Engineer: The site on this DUF5678 domain-containing protein from Chloroflexota sets acidic side chains beside a hydrophobic helix face, with exposed backbone nearby. How does one nanobody satisfy all three?

Target: MPATLDENIAAYEKMKAYLEAEHFGKWALFYDEEFIDSYDEFEDAGYEAIKRFGLGPYHIRQVGVKRVIRLPFVVE

Starting nanobody: EVQLVESGGGLVQTGDSLRLSCAASGSDYPIEFMAWFRQAPGKQRELVARVYGDRPPKYADFAKVRFTISRDTAKQTVYLQMSSLRPEDTAVYYCAVIDGSYGYWGQGTQVTVSS

Predicted structure:
Amino acid sequence: MPATLDENIAAYEKMKAYLEAEHFGKWALFYDEEFIDSYDEFEDAGYEAIKRFGLGPYHIRQVGVKRVIRLPFVVE
Amino acid sequence: EVQLVESGGGLVQTGDSLRLSCAASGSDYPIEFMAWFRQAPGKQRELVARVYGDRPPKYADFAKVRFTISRDTAKQTVYLQMSSLRPEDTAVYYCAVIDGSYGYWGQGTQVTVSS
């Protein structure tokens, strides 16, 4: 059985310093707790993931890029 | 869980056209990456075409002239318009999508092109 999503996320976190130094801004692909490669665009990582590993789960993440979270406004 | 329902395959003759459809359901968000693959008997599964968001589609070399991928975002449906079909296009055609961290495949639809 392939690694879970949480296990792939943990594998990313173990490599975070290396990834930010060598692959900043690229889309990193993780499967079965391994770093597979990084790609210029999400769709390139997605294509490789589905082609090589089928169902997944994978972890595809843009290295070092801080996501702006849009929160719904709560009226209270 | 995303579920994919492919349709539109069948037996046709050389020179005919077919339109394949793949409807996706079960996602909380619009699915941005959608693709068609095919697998002929005795061959490896190969990309036919893919689309991501609003970016121009990408095609395998054999598909560039004769096939068109498109999608209806409101229906979460991806299409493959196949024209000028040839016997070598005979294969099972598979829809594939990525939703979050998971890839999903349809069961496939058979396209058979006779002489």
């Amino acid at each position: 059985m392939p690694a879970t999503l949480d296990e792939n996320i943990a594998a990313y976190e173990k490599m975070k310093a290396y990834l930010e130094a060598e692959h900043f801004g690229k889309w990193a692909l993780f499967y079965d707790e391994e770093f597979i490669d990084s790609y210029d665009e999400f769709e390139d990582a997605g294509y490789e993931a589905i082609k090589r590993f089928g169902l997944g789960p994978y972890h595809i993440r843009q290295v070092g890029v801080k996501r702006v979270i849009r929160l719904p406004f709560v009226v209270e | 869980e995303v579920q994919l329902v492919e349709s539109g395959g069948g037996l046709v003759q050389t020179g005919d056209s077919l339109r394949l459809s793949c409807a996706a359901s079960g996602s909380d968000y619009p699915i941005e990456f959608m693709a068609w693959f095919r697998q002929a008997p005795g061959k490896q599964r190969e990309l036919v075409a893919r689309v991501y968001g609003d970016r121009p589609p990408k095609y395998a070399d054999f598909a560039k002239v004769r096939f068109t991928i498109s999608r209806d975002t409101a229906k979460q449906t991806v299409y493959l318009q196949m024209s000028s079909l040839r016997p070598e296009d005979t294969a099972v055609y598979y829809c594939a999508v990525i939703d979050g961290s998971y890839g999903y495949w349809g069961q496939g639809t058979q396209v058979t092109v006779s002489s």

Analyst: Every structure and outcome here is computed, not measured. Numbering is sequential along each chain, with no antibody scheme. Initially, CDR2 meets the acids, CDR1 and the framework cover the helix, and CDR3 follows the backbone.

Engineer: In the binder's CDR2, Tyr52 rests against target Phe42 and Glu43. Would changing tyrosine 52 to isoleucine hurt binding?

Analyst: Yes, it's predicted to hurt. No reliable pose emerges; a branched chain may be a poor replacement for the flat ring.

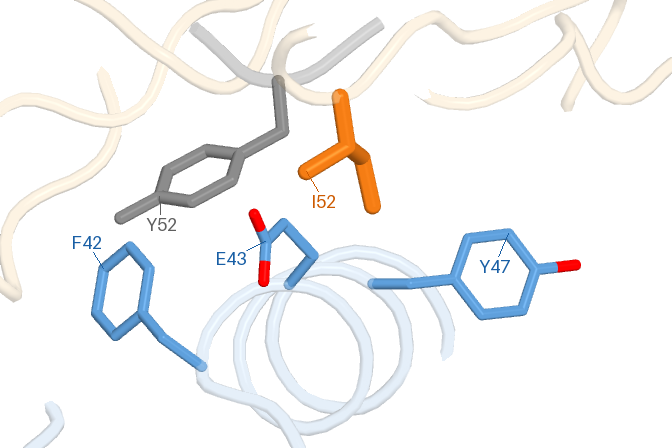
Tyrosine 52 to isoleucine near Phe42, Glu43 and Tyr47, with the old side chain gray, the new one orange and target residues blue. Each close-up shows one of several predicted models, with close polar atoms joined by dashes; only those that persist from model to model count as bonds in the text.

Engineer: In CDR3, Gly103 hydrogen-bonds through its backbone to target Leu55 and Tyr58. How does glycine 103 to alanine alter the interaction?

Analyst: The modelled interaction is diminished, and the placement becomes uncertain. Such a close backbone approach may leave no room for a methyl.

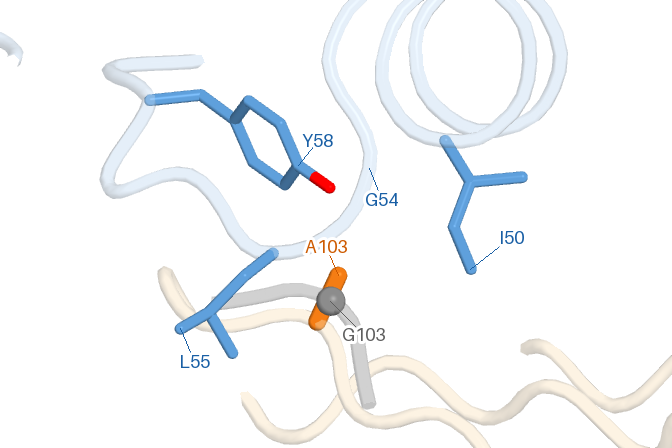
Glycine 103 to alanine, overlaid on the parent pose, near Leu55 and Tyr58.

Engineer: Neighbouring Tyr102 lies against target Pro57. Is tyrosine 102 to valine an upgrade?

Analyst: No, a predicted downgrade, without a dependable pose. Aromatic rings stack well on proline, which valine probably cannot imitate.

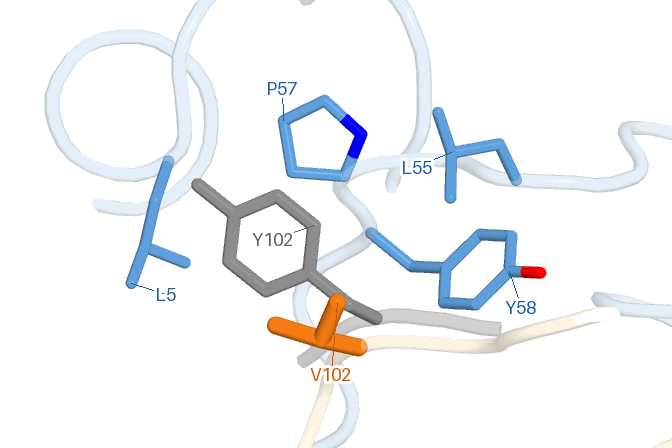
Tyrosine 102 to valine, overlaid on the parent pose, near Pro57 and Tyr58.

Engineer: CDR2's Lys58 forms a salt bridge with target Asp44. With lysine 58 to arginine, is binding less or more avid?

Analyst: About equally avid, by prediction. Arginine keeps the bridge, so either positive charge seems to serve. The parent sequence retains lysine.

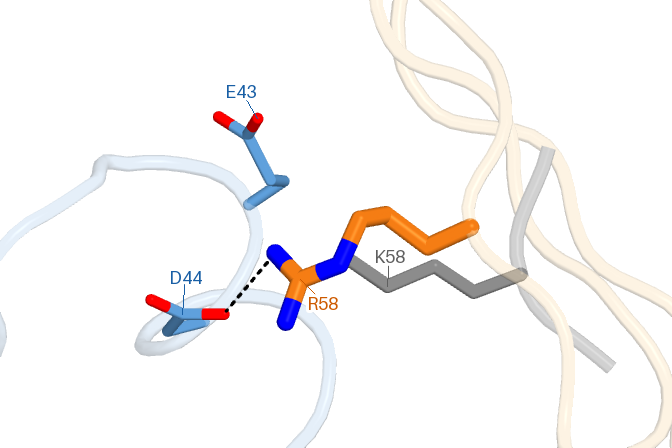
Lysine 58 to arginine beside Glu43 and Asp44.

Engineer: Back at the ring touching target Phe42 and Glu43, would tyrosine 52 to threonine hurt?

Analyst: Yes, it's expected to. The model finds no convincing arrangement. Threonine has a hydroxyl too, but presumably lacks the ring's reach and surface.

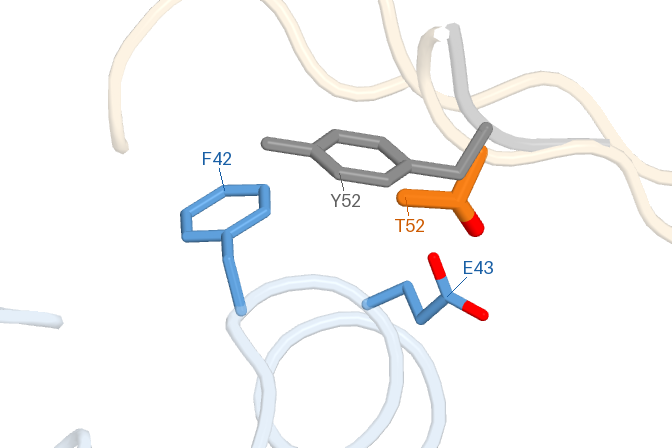
Tyrosine 52 to threonine, overlaid on the parent pose, near Phe42 and Glu43.

Engineer: Take tyrosine 52 to histidine, arginine 55 to leucine and isoleucine 98 to leucine together. Besides the ring's contacts, CDR2's Arg55 bridges target Glu41 and Glu43, and CDR3's Ile98 touches target Gly46 and Ile50. What happens?

Analyst: The predicted interaction weakens, with no trustworthy pose. Losing the salt bridges could contribute, but the three effects cannot be separated.

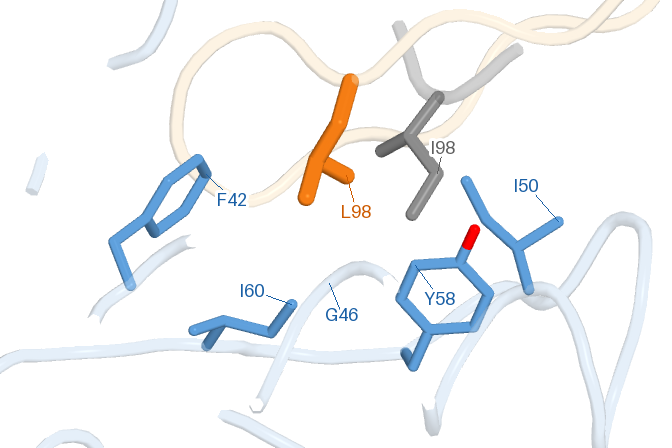
Isoleucine 98 to leucine, one of three substitutions, near Gly46, Ile50 and Tyr58.

Engineer: Binder Ser101 touches target Leu5 and hydrogen-bonds to target Tyr58's backbone, while the tyrosines cover Phe42, Glu43 and Pro57. Is tyrosine 52 to phenylalanine, with serine 101 to asparagine and tyrosine 102 to asparagine, an upgrade?

Analyst: No, a computed downgrade, and the pose is unresolved. The asparagines may disturb CDR3, so this says little about phenylalanine alone.

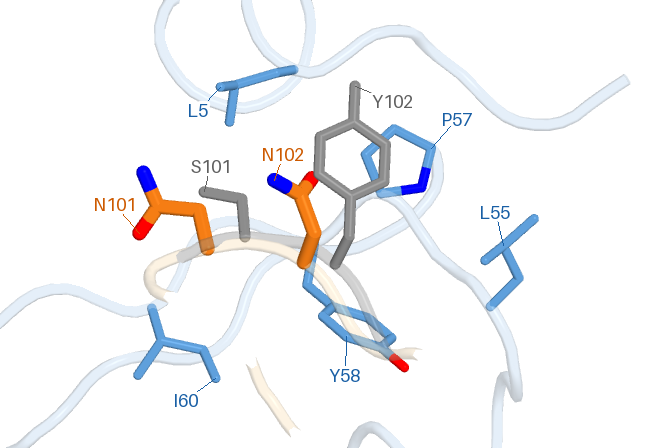
Serine 101 to asparagine and tyrosine 102 to asparagine, overlaid on the parent pose, near Leu5, Pro57 and Tyr58.

Engineer: Binder Ile98 sits against target Gly46 and Ile50. Does isoleucine 98 to threonine bind less or more avidly?

Analyst: Far more avidly, the predictions say, and this mutant becomes the parent sequence. Thr98 keeps both contacts and hydrogen-bonds to target Tyr58. Binder Gly100 and Tyr102 gain backbone hydrogen bonds to target Ile60 and Tyr58, respectively, and binder Phe33 reaches Ile50. Binder Ser101 loses one bond to Tyr58, and Tyr104 leaves target Leu55. A small polar branch probably lets the loop settle against the strand.

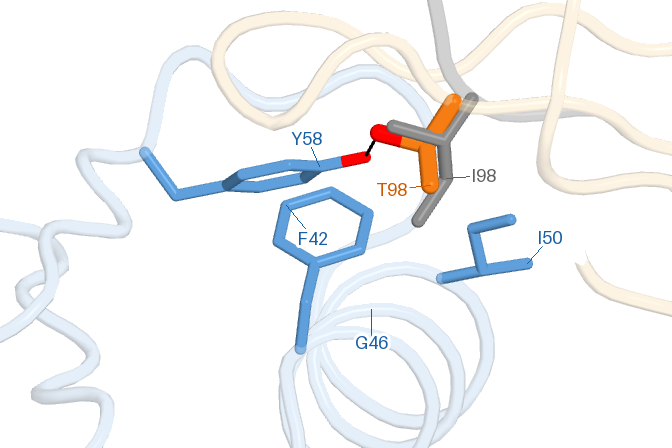
Isoleucine 98 to threonine among Gly46, Ile50 and Tyr58.

Engineer: Binder Ser101 still touches target Leu5 and pairs backbones with Tyr58. Would serine 101 to valine hurt?

Analyst: Yes, it should. Valine keeps both contacts, but binder Phe33 loses target Gly46, and framework Phe37 loses Ile50. A wholly nonpolar branch may nudge the binder off the helix.

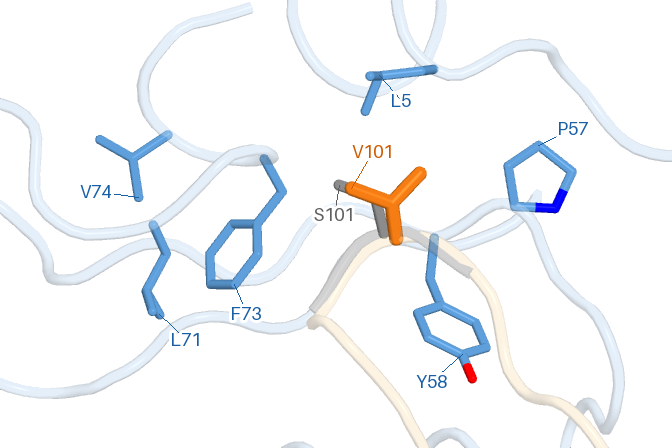
Serine 101 to valine near Leu5, Pro57 and Tyr58.

Engineer: Binder Thr98 touches target Gly46 and Ile50 and bonds to Tyr58. How does threonine 98 to asparagine alter the interaction?

Analyst: It is diminished in the model. Asparagine still touches Ile50 but bonds to Gly46's backbone instead of Tyr58. Binder Trp105 gains target Leu55, while binder Arg50 and Tyr102 lose hydrogen bonds to Glu43 and Tyr58, respectively. Polarity alone seems insufficient; geometry likely matters.

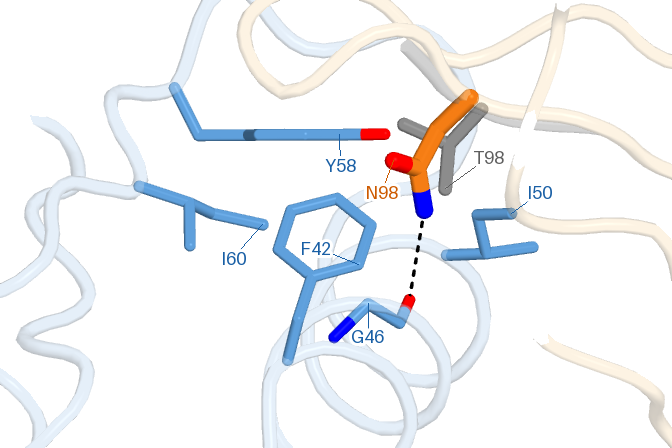
Threonine 98 to asparagine near Gly46, Ile50 and Tyr58.

Engineer: Binder Tyr52 still covers target Phe42 and Glu43. Is tyrosine 52 to leucine an upgrade?

Analyst: No, a large predicted downgrade. Leucine touches the same residues, so the contacts don't explain it. The ring's shape may be what counts.

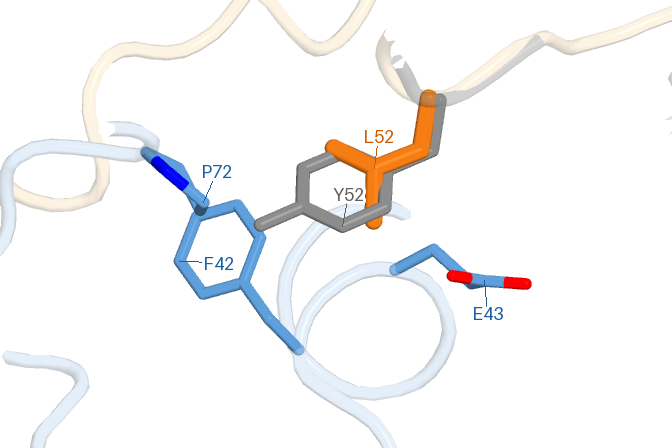
Tyrosine 52 to leucine beside Phe42 and Glu43.

Engineer: At that same spot against Phe42 and Glu43, is tyrosine 52 to lysine less or more avid?

Analyst: Less avid, as modelled. Lysine touches both, but the binder shifts, bringing its Phe33 onto target Phe42. No salt bridge to Glu43 appears, so charge apparently cannot replace the ring.

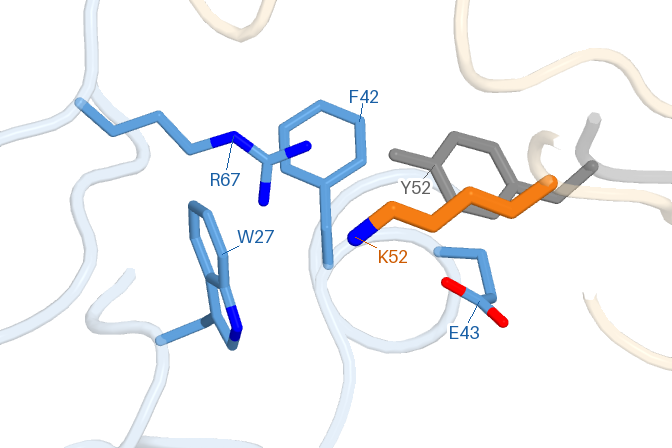
Tyrosine 52 to lysine near Phe42 and Glu43.

Engineer: CDR1's Phe33 spans target Glu43, Gly46, Tyr47 and Ile50. Would phenylalanine 33 to asparagine hurt?

Analyst: Yes, it's predicted to hurt badly, leaving no credible pose. Glycine leaves a hollow on the helix that a ring likely fills better than a small amide.

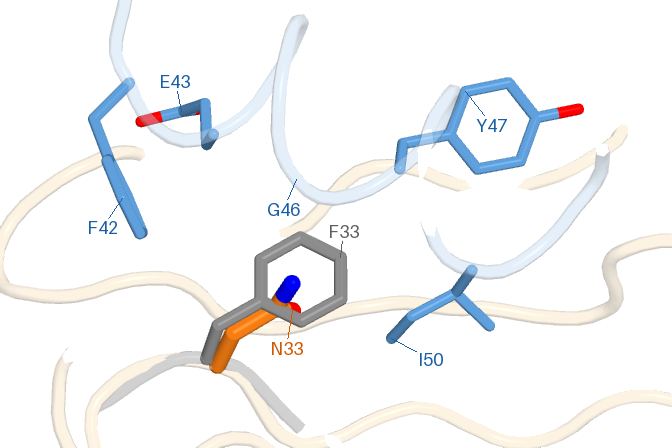
Phenylalanine 33 to asparagine, overlaid on the parent pose, near Glu43, Gly46, Tyr47 and Ile50.

Engineer: Binder Gly100 pairs with target Ile60's backbone, Ser101 meets Leu5 and Tyr58, and Tyr102 meets Pro57 and Tyr58. What do glycine 100 to serine, serine 101 to aspartate and tyrosine 102 to arginine do together?

Analyst: They sharply diminish the computed interaction, and the docking is uncertain. Charges may suit these nonpolar neighbours poorly, though no single substitution can be blamed.

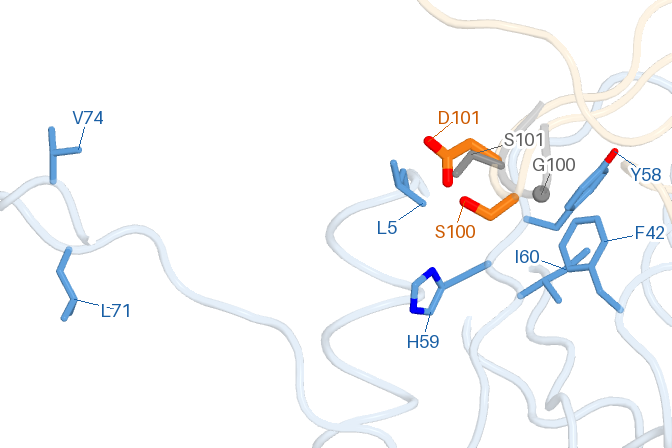
Glycine 100 to serine and serine 101 to aspartate, two of three substitutions, near Leu5, Tyr58 and Ile60.

Engineer: CDR1's Asp28 has no consistent target contact, CDR3's Val97 grazes target Ile50, and Gly100 has its backbone bond to Ile60. Is aspartate 28 to threonine, with valine 97 to threonine and glycine 100 to methionine, an upgrade?

Analyst: Yes, a large predicted upgrade, and all three enter the parent sequence. Met100 keeps the backbone bond and nestles against target Phe42 and Ile60. Thr28 only brushes target Val75, and Thr97 still grazes Ile50. Methionine's hydrophobic packing is a plausible cause, but no mutant isolates it.

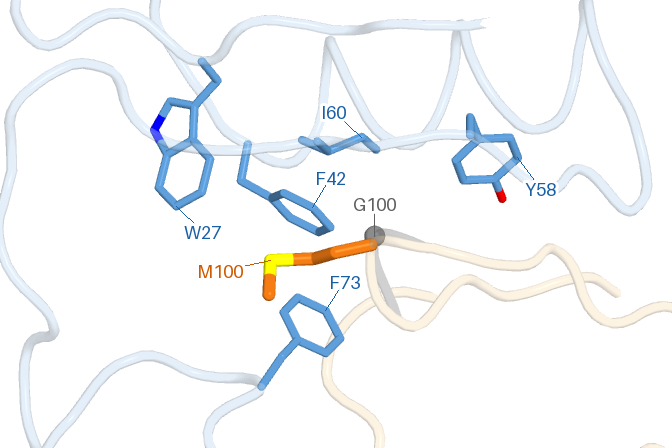
Glycine 100 to methionine, one of three substitutions, near Trp27, Phe42 and Ile60.

Engineer: Binder Ser101 retains its contacts with target Leu5 and Tyr58. Is serine 101 to threonine less or more avid than the parent sequence?

Analyst: More avid, by prediction, so it is kept. Thr101 holds those contacts and adds target Pro57, while binder Met100 trades target Phe42 for Trp27. The methyl probably adds packing; since valine fares worse, keeping the hydroxyl seems to matter too.

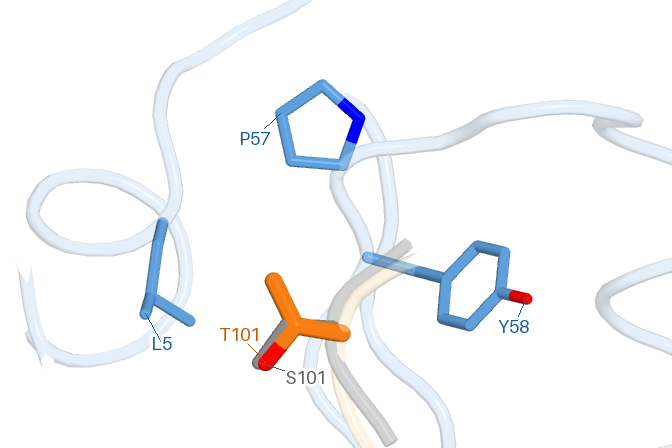
Serine 101 to threonine beside Leu5, Pro57 and Tyr58.

Engineer: Which design comes out best, and what does this target want?

Analyst: That last mutant, with threonines at 28, 97, 98 and 101 and methionine at 100. Its interface is confidently modelled, and its predicted binding far exceeds the start's.

Final nanobody: EVQLVESGGGLVQTGDSLRLSCAASGSTYPIEFMAWFRQAPGKQRELVARVYGDRPPKYADFAKVRFTISRDTAKQTVYLQMSSLRPEDTAVYYCATTDMTYGYWGQGTQVTVSS

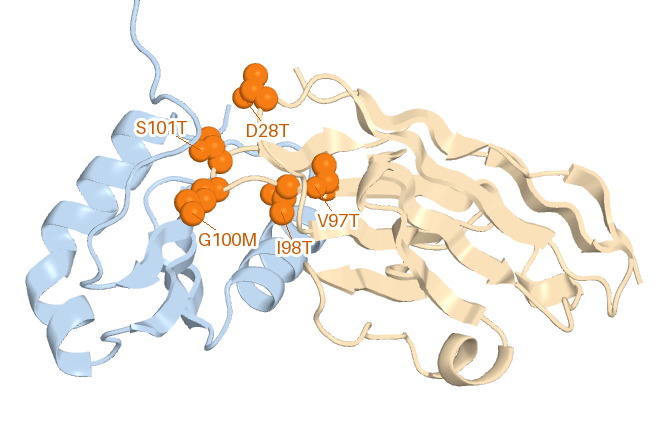
The final complex, with the target pale blue, the binder pale orange and side chains that differ from the start as orange spheres.

Analyst: The predictions favor aromatic rings at binder positions 33 and 52 against the target's helix, backed by framework Phe37, Leu47 and Trp105 around target Tyr47 and Ile50. Binder Arg50, Arg55 and a positive residue at 58 answer the acidic patch of Glu41, Glu43 and Asp44.

They also favor a CDR3 that hydrogen-bonds along target Leu55, Tyr58 and Ile60, with threonine at 98 and 101, tyrosine at 102, glycine at 103 and, less certainly, methionine at 100. They argue against nonaromatic replacements at 33, 52 or 102, added bulk at 103, asparagine at 98 and valine at 101.